# Side-chain replacements in a minibinder against an AAA lid domain

Target, a ChlI/MoxR AAA lid domain-containing protein: MQRVYEGINESVCTKIEIDDINRARDVVNDIHMEEKILDYIITIIQATRNPDEHKLDMSHLISFGASPRASIWLGKAAKAHAFLNSRGYVTPQDVKYLAPDVLRHRIILSYEAEAEGITTDDVIDNVLERIEVP

Starting design, a minibinder of 63 residues: MSEEEKRLALIGFLFAFDVAKELPDGLEVLREILSGIPDETMEALEENEIFREYFKEFEEENQ

Predicted starting complex, target first:
Amino acid sequence: MQRVYEGINESVCTKIEIDDINRARDVVNDIHMEEKILDYIITIIQATRNPDEHKLDMSHLISFGASPRASIWLGKAAKAHAFLNSRGYVTPQDVKYLAPDVLRHRIILSYEAEAEGITTDDVIDNVLERIEVP
Amino acid sequence: MSEEEKRLALIGFLFAFDVAKELPDGLEVLREILSGIPDETMEALEENEIFREYFKEFEEENQ
């Protein structure tokens, strides 16, 4: 039984069955993420929201940190990256690799940071450098 | 690369694509994911008409 992938142009989907799409979602959702990796993701997000609590001297640079929901997006992106690298599990490097791209537009810098030419990438890099990798 | 491996690569791309569509700046995330995969896997994707059409369409929609 063949099903057309919804949300995709029918002319593009002629060789893909809906069961293949559903299987992909199931497989990636089953990509293993150890508790330590999940905690690492959450800690990164929390560090953007409460830097002082993570011994990061950057509270004056951040007006609004990343929403807690960003941990979901970072986790999903890391799983996709792991899968495409032929792994059934997420590593800290998957998280670090994607954190800038997921978080760059979810952190709002203070006027002080912008006046000094500090970017969100600078802030994210500092967070990734300082937070203990599990 | 076996035919099964090529199919798994396409399936992995479609998941990454699905994740990216849910993000406001998903094209940037998708490009970074693809930049980090093995060259052999990326070559297999580029040979696939479905990958090329989906990726081209996504780029055009997110300019």

The site is a mostly helical surface with a nonpolar middle and charged edges. Binder helix 1 lies across target Ile16, Ala24, Val28 and Ala80, with salt bridges to target Asp20, Arg25 and Lys76. The loop after it rests on target Trp73, His105 and Arg106. Binder helix 2 covers target Tyr97, Leu98, Asp101 and Val102, the next loop meets target Leu84 and Asn85, and binder helix 4 reaches target Val12, Lys15 and Ile16.

All structures and all shifts in binding described here are computed predictions, and none has been checked by experiment. Each trial makes a replacement in the incumbent, the best design so far, which at first is the starting design.

## 1. Y54I

Y54I, in binder helix 4, is predicted to bind about as well as the incumbent. Tyr54 rests against target Val12, and isoleucine does the same, so this contact seems not to need a ring or a hydroxyl. Elsewhere, binder Phe17 meets target Ile8, binder Glu49 pairs with target Lys15, and binder Glu57 hydrogen-bonds to target Asn9. These additions bring no net advantage, and Tyr54 stays.

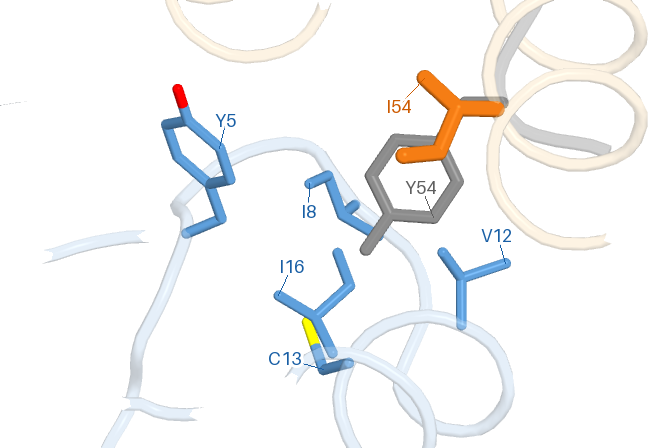
Y54I near target Ile8, Val12 and Ile16, with the old side chain in gray, the new one in orange and target residues in blue. Here and below, any dashes link polar atoms that lie close in one sampled model; the text counts only contacts that most of the models share.

## 2. L23K

L23K, in the loop after binder helix 1, leaves predicted binding essentially unchanged. Lysine lies against target Trp73 as leucine does, probably using the nonpolar stretch of its side chain. Binder Ile11, Phe15 and Val29 gain packing, while binder Glu22 loses its salt bridge to target Lys76 and binder Pro24 leaves target Arg106. Gains and losses may cancel, and the incumbent stands.

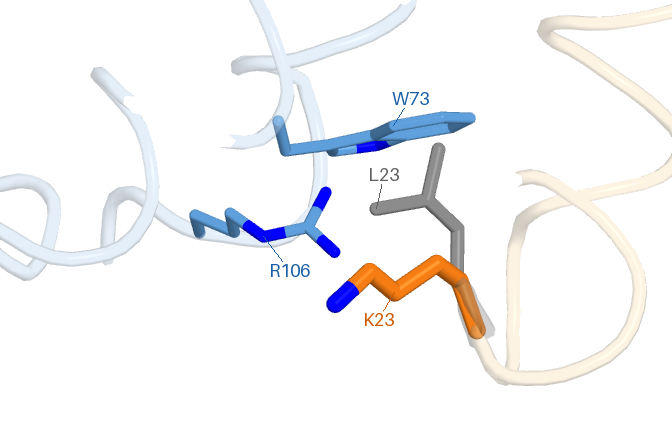
L23K beside target Trp73 and Arg106.

## 3. I50L

With I50L in helix 4, the binder is expected to bind much as before. Ile50 touches target Lys15 and Ile16, whereas leucine touches target Cys13 and Ile16. Moving the branch point shifts the contact but preserves size and nonpolar character, which may be all this spot asks for. The replacement is not kept.

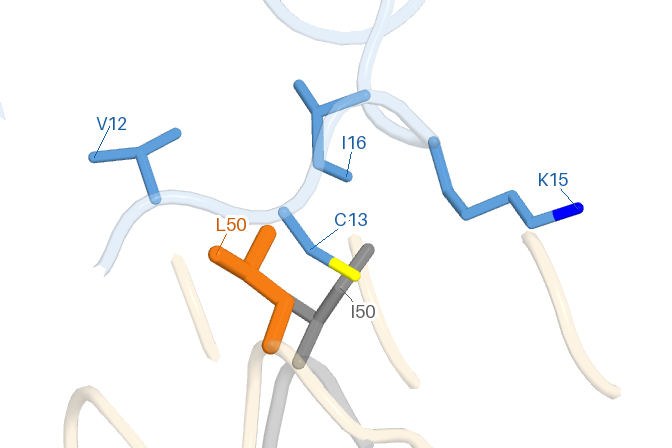
I50L with target Val12, Cys13, Lys15 and Ile16.

## 4. I37M

I37M, in the loop after binder helix 2, is predicted to bind worse. Ile37 sits against target Leu84, but the methionine variant cannot be placed reliably on the target, so its contacts are unknown. Methionine is also nonpolar, which points to shape as a possible cause: a longer, more flexible chain may fit less well than a compact, branched one. Ile37 remains.

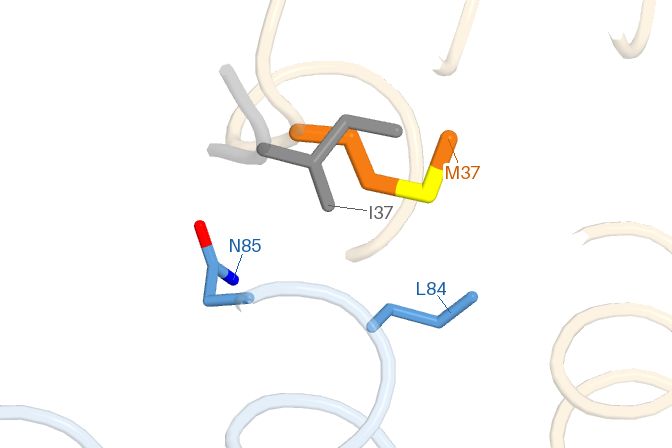
I37M next to target Leu84 and Asn85.

## 5. I33V

The I33V variant is predicted to bind worse than the incumbent. From binder helix 2, Ile33 reaches target His81 and Leu98. Valine keeps the branching but is a carbon shorter, and it may leave a gap in that packing. The modelled complex is too uncertain to confirm this, and the replacement is dropped.

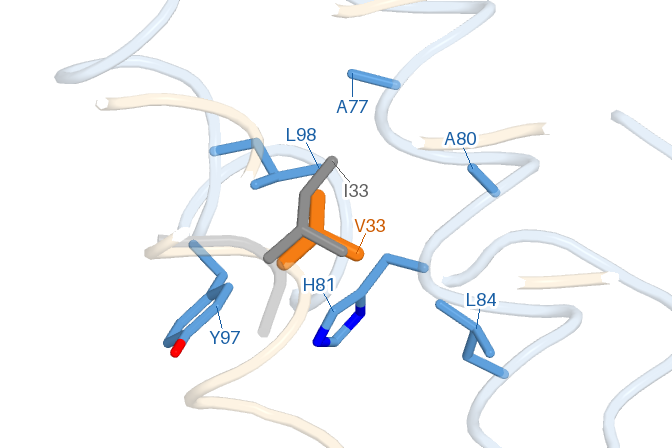
I33V among target Ala77, His81, Tyr97 and Leu98.

## 6. I37V

I37V makes no appreciable difference to predicted binding. Valine preserves the contact that Ile37 makes from the binder loop to target Leu84. Set beside I37M, this suggests that branching close to the backbone matters more here than length. The same shortening that is costly at binder position 33 is tolerated at 37, but the incumbent is unchanged.

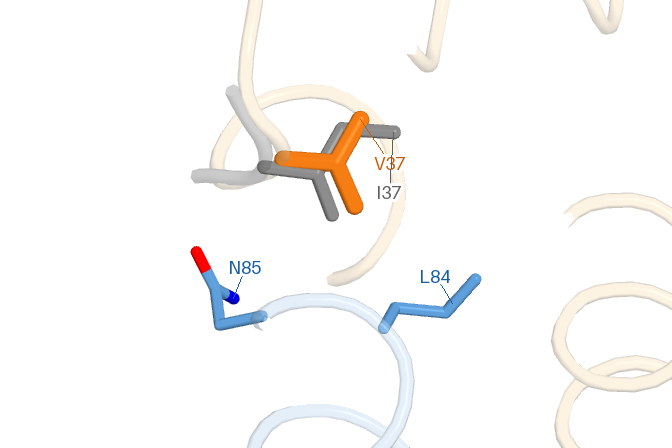
I37V alongside target Leu84 and Asn85.

## 7. F13I

With F13I in helix 1, the binder is predicted to bind worse. Phe13 only grazes target Leu84, and no dependable arrangement emerges for the variant, so the contacts do not explain the loss. One possibility is that the ring supports the binder's own fold in a way the smaller isoleucine cannot. Phe13 is retained.

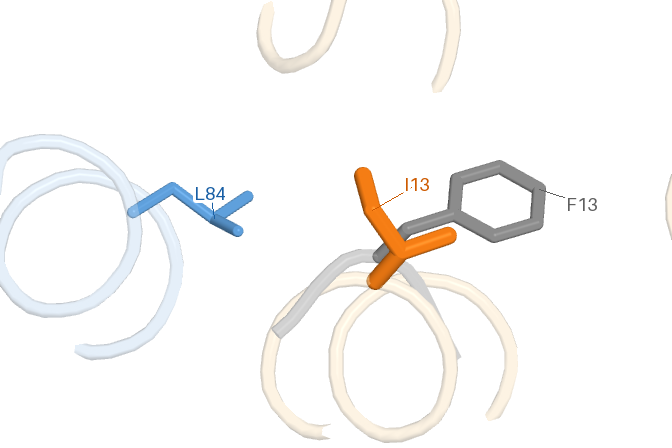
F13I near target Leu84.

## 8. L23R

L23R is predicted to bind worse and is set aside. Leu23 lies on target Trp73, while the position of the arginine variant is uncertain. Positive charge alone is an unlikely cause, since lysine is tolerated here. The broader guanidinium group may be harder to accommodate between target Trp73 and the like-charged Arg106.

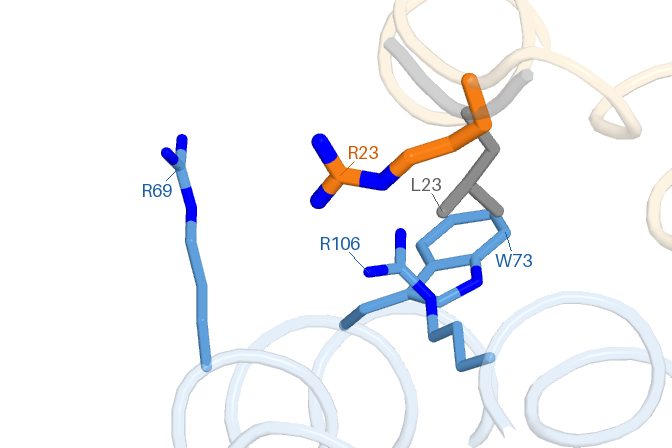
L23R with target Arg69, Trp73 and Arg106.

## 9. E32D

For E32D, in binder helix 2, predicted binding is about level with the incumbent. Glu32 contacts target Tyr97, Leu98 and Asp101, which puts its negative charge near that of Asp101. The shorter aspartate keeps the backbone hydrogen bond to Tyr97 but loses the side-chain one and the Leu98 contact, and binder Val29 parts from target Val102. These contacts seem to matter little, and the like charges remain close. The replacement is not carried forward.

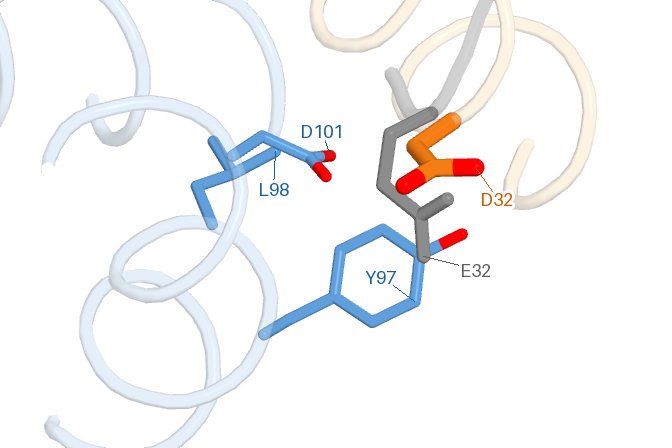
E32D facing target Tyr97, Leu98 and Asp101.

## 10. V19Y

V19Y, in binder helix 1, is predicted to bind far worse. Val19 fits against target Lys76, and the tyrosine variant gives no trustworthy model of the complex. A large aromatic ring probably needs more room than the helices leave at this point. The incumbent keeps its valine.

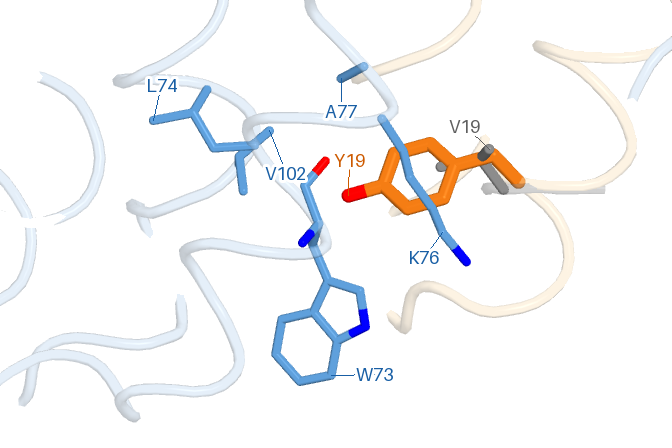
V19Y among target Trp73, Lys76, Ala77 and Val102.

## 11. G12M

The design carrying G12M is predicted to bind far worse and is discarded. Gly12, in binder helix 1, makes only marginal contact with target Phe83 and Leu84, and the variant has no well-defined placement. Slight contact need not mean spare room. The absence of a side chain may be what lets the helix approach so closely.

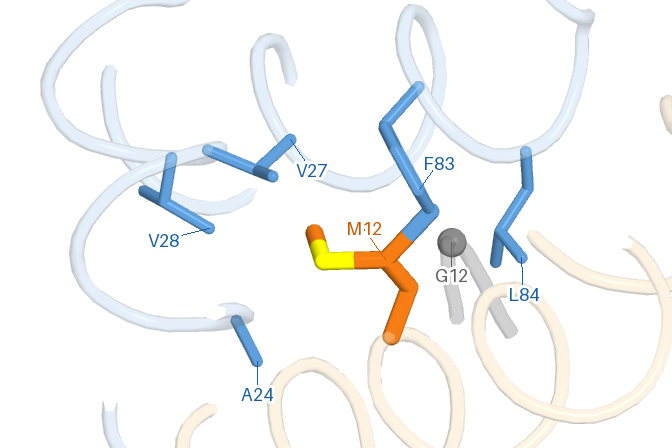
G12M near target Val27, Val28, Phe83 and Leu84.

## 12. E32R

E32R is predicted to bind better. Like glutamate, arginine lies along target Tyr97, Leu98 and Asp101, but it forms a salt bridge with Asp101 where there was a pairing of like charges. It keeps the backbone hydrogen bond to Tyr97, and its side chain now bonds to that residue's backbone. Binder Phe15 also picks up target Ala24. Since exchanging one acid for another changes little, the charge reversal is the likeliest source of the gain. This variant becomes the incumbent.

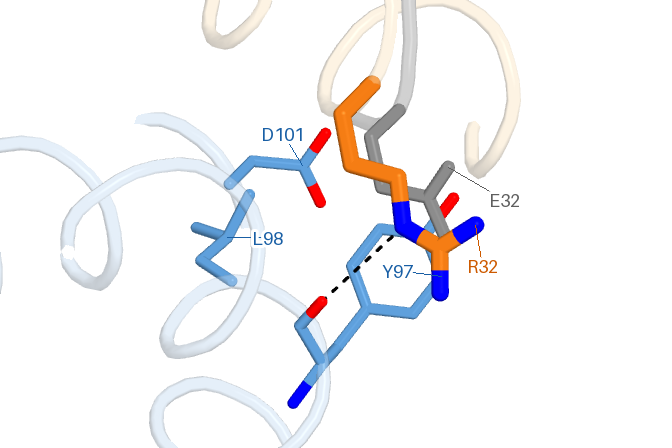
E32R facing target Tyr97, Leu98 and Asp101.

## 13. A16R

Adding A16R gives a design predicted to bind far worse. Ala16, in binder helix 1, lightly brushes target Ala80 and Leu84. The variant cannot be positioned with confidence, but a long, charged side chain is plausibly a poor match for a narrow, nonpolar space. Ala16 stays.

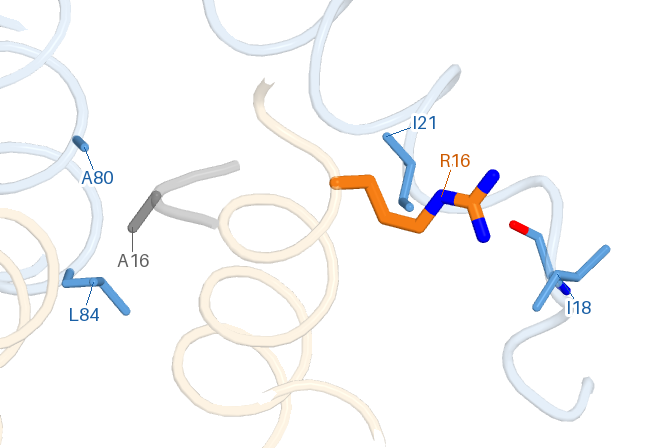
A16R laid onto the earlier design's pose, with target Ile18, Ile21, Ala80 and Leu84.

## 14. F15Y

F15Y, in binder helix 1, is predicted to bind far better. In the incumbent, Phe15 rests on target Ala24, Val28 and Ala80. Tyrosine keeps these contacts, extends to target Arg25 and Asn29, and hydrogen-bonds to Asn29. The site appears to suit a ring with a polar tip, offering a nonpolar floor and an amide partner at the rim. The incumbent now carries F15Y/E32R.

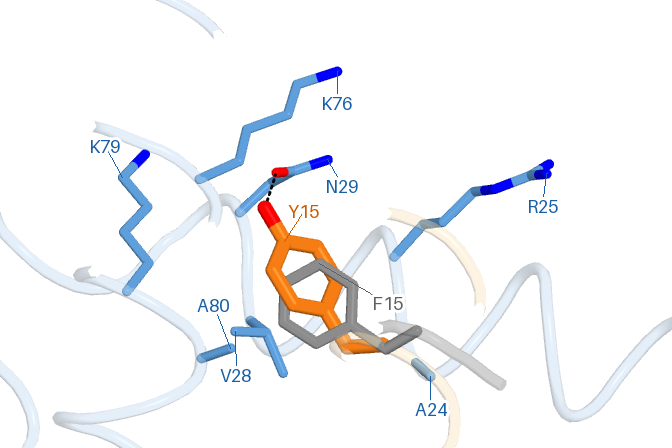
F15Y among target Ala24, Arg25, Val28, Asn29 and Ala80.

## 15. A16L

With A16L, the binder is predicted to bind far worse. Where alanine just reaches target Ala80, leucine presses on Ala80 and Leu84. Binder Ile33 gains contact with target His81, and binder Gly36 loses its backbone hydrogen bond to target Asn85. The added packing evidently does not help. As both leucine and arginine fare badly, bulk is a more likely problem than charge, and the replacement is rejected.

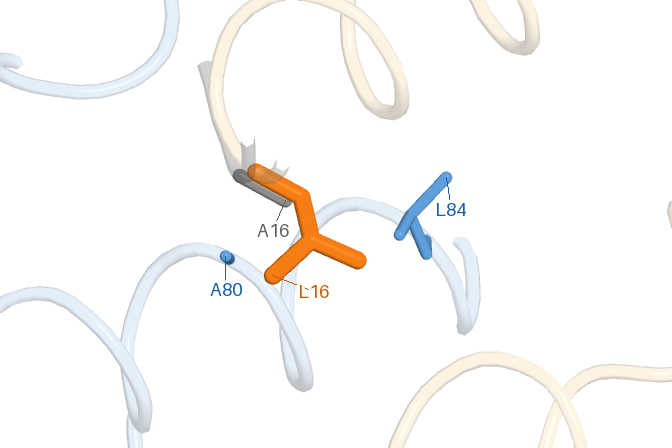
A16L beside target Ala80 and Leu84.

## 16. L23I

The L23I variant is predicted to bind better. Both isomers lie against target Trp73, so the contacts do not account for the difference. Isoleucine branches nearer the backbone and might steady the binder loop or fit the indole ring more snugly than leucine, lysine or arginine. The replacement is kept, making the incumbent F15Y/L23I/E32R.

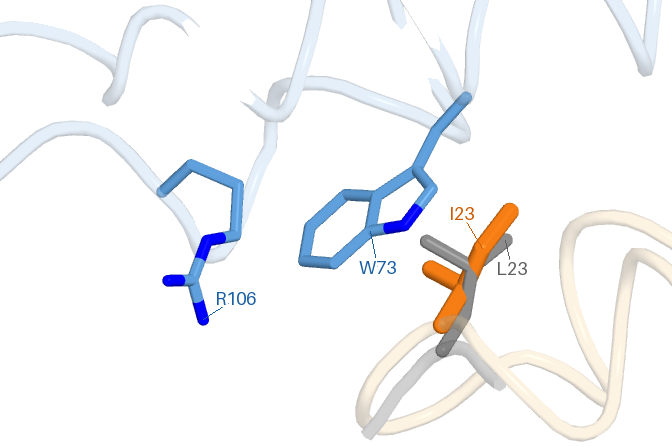
L23I beside target Trp73 and Arg106.

## 17. I37V

Made in the present incumbent, I37V is again predicted to bind about equally well. Valine takes over isoleucine's contact with target Leu84, as in trial 6. The extra carbon thus seems dispensable in both backgrounds. With nothing gained, binder Ile37 stays.

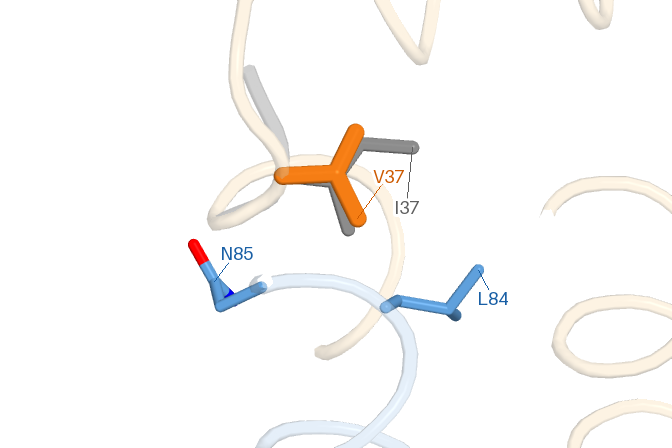
I37V with target Leu84 and Asn85.

## 18. Y15F

Y15F, which restores the starting residue, is predicted to bind worse. Phenylalanine retains tyrosine's contacts with target Ala24, Arg25, Val28, Lys76 and Ala80, but neither touches nor hydrogen-bonds to target Asn29. Because the residues differ only by the hydroxyl, this supports the link to Asn29 as the reason tyrosine is preferred. Tyr15 remains in the incumbent.

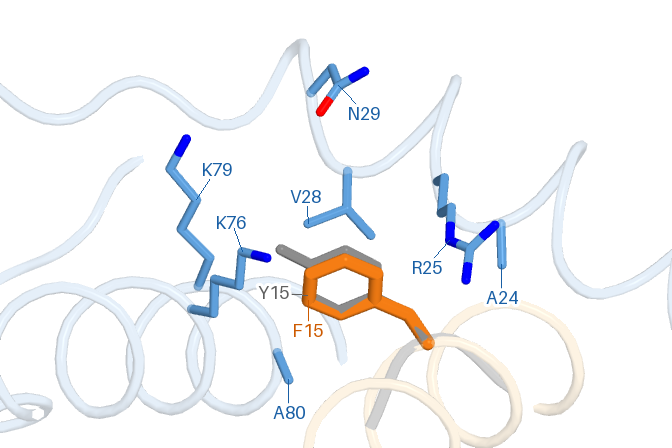
Y15F among target Ala24, Arg25, Val28, Asn29, Lys76 and Ala80.

## 19. F13D

F13D is predicted to bind far worse and is not adopted. Binder Phe13 has only a glancing contact with target Leu84, and the variant yields no reliable complex, so direct contacts again offer little explanation. A plain loss with isoleucine and a large one with aspartate would fit a role in the binder's nonpolar core, where burying a charge is especially costly.

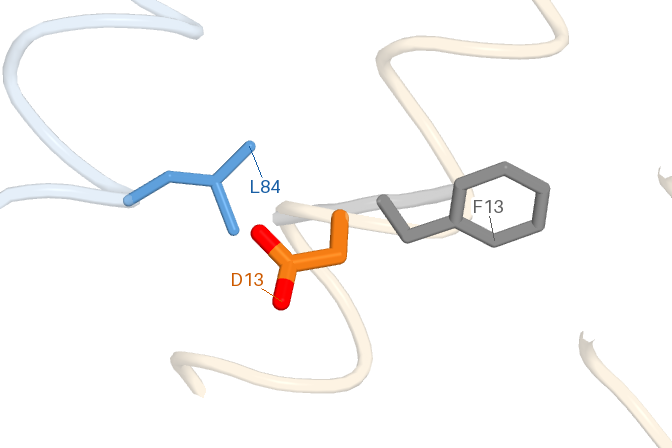
F13D laid onto the earlier design's pose, near target Leu84.

## The resulting design

The best design overall: MSEEEKRLALIGFLYAFDVAKEIPDGLEVLRRILSGIPDETMEALEENEIFREYFKEFEEENQ

It carries F15Y/L23I/E32R and is predicted to bind far better than the starting design, with a confidently modelled interface.

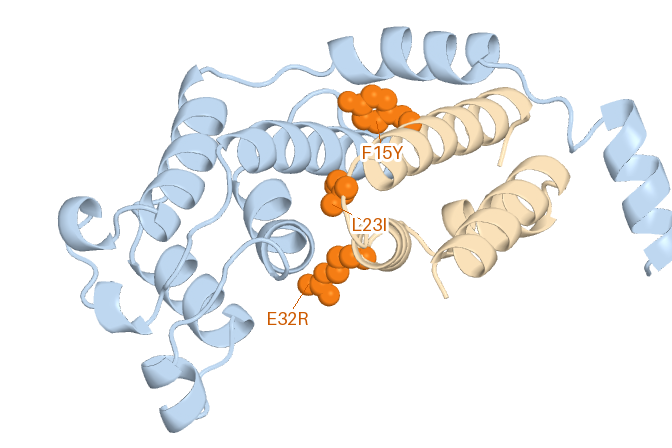
The whole final complex, with the target in pale blue, the binder in pale orange and the side chains changed by F15Y/L23I/E32R as orange spheres.

## What this target wants from a binder

The predictions favor nonpolar packing with well-matched polar groups at its edges. Binder position 15 does best with tyrosine, its ring on target Ala24, Val28 and Ala80 and its hydroxyl at target Asn29. Position 32 prefers arginine to either acid, apparently because it faces target Asp101. At position 23, isoleucine is the best of the residues tried against target Trp73.

Compact, branched side chains support these positions: binder Val19 on target Lys76 and Ala77, binder Ile33 on target Ala77 and Leu98, and isoleucine or valine at binder position 37 on target Leu84. In the final model, binder Leu8 and Ile11 also cover target Phe83, and binder Asp18, Glu22 and Glu28 pair with target Arg25, Lys76 and Arg104, respectively, although no trial replaces these residues.

Above all, the predictions argue against added bulk at binder positions 12, 16 and 19, and against giving up Phe13, even though it hardly meets the target. They also disfavor arginine at 23, valine at 33 and methionine at 37. The replacements tried at positions 50 and 54 in helix 4 make little difference to predicted binding.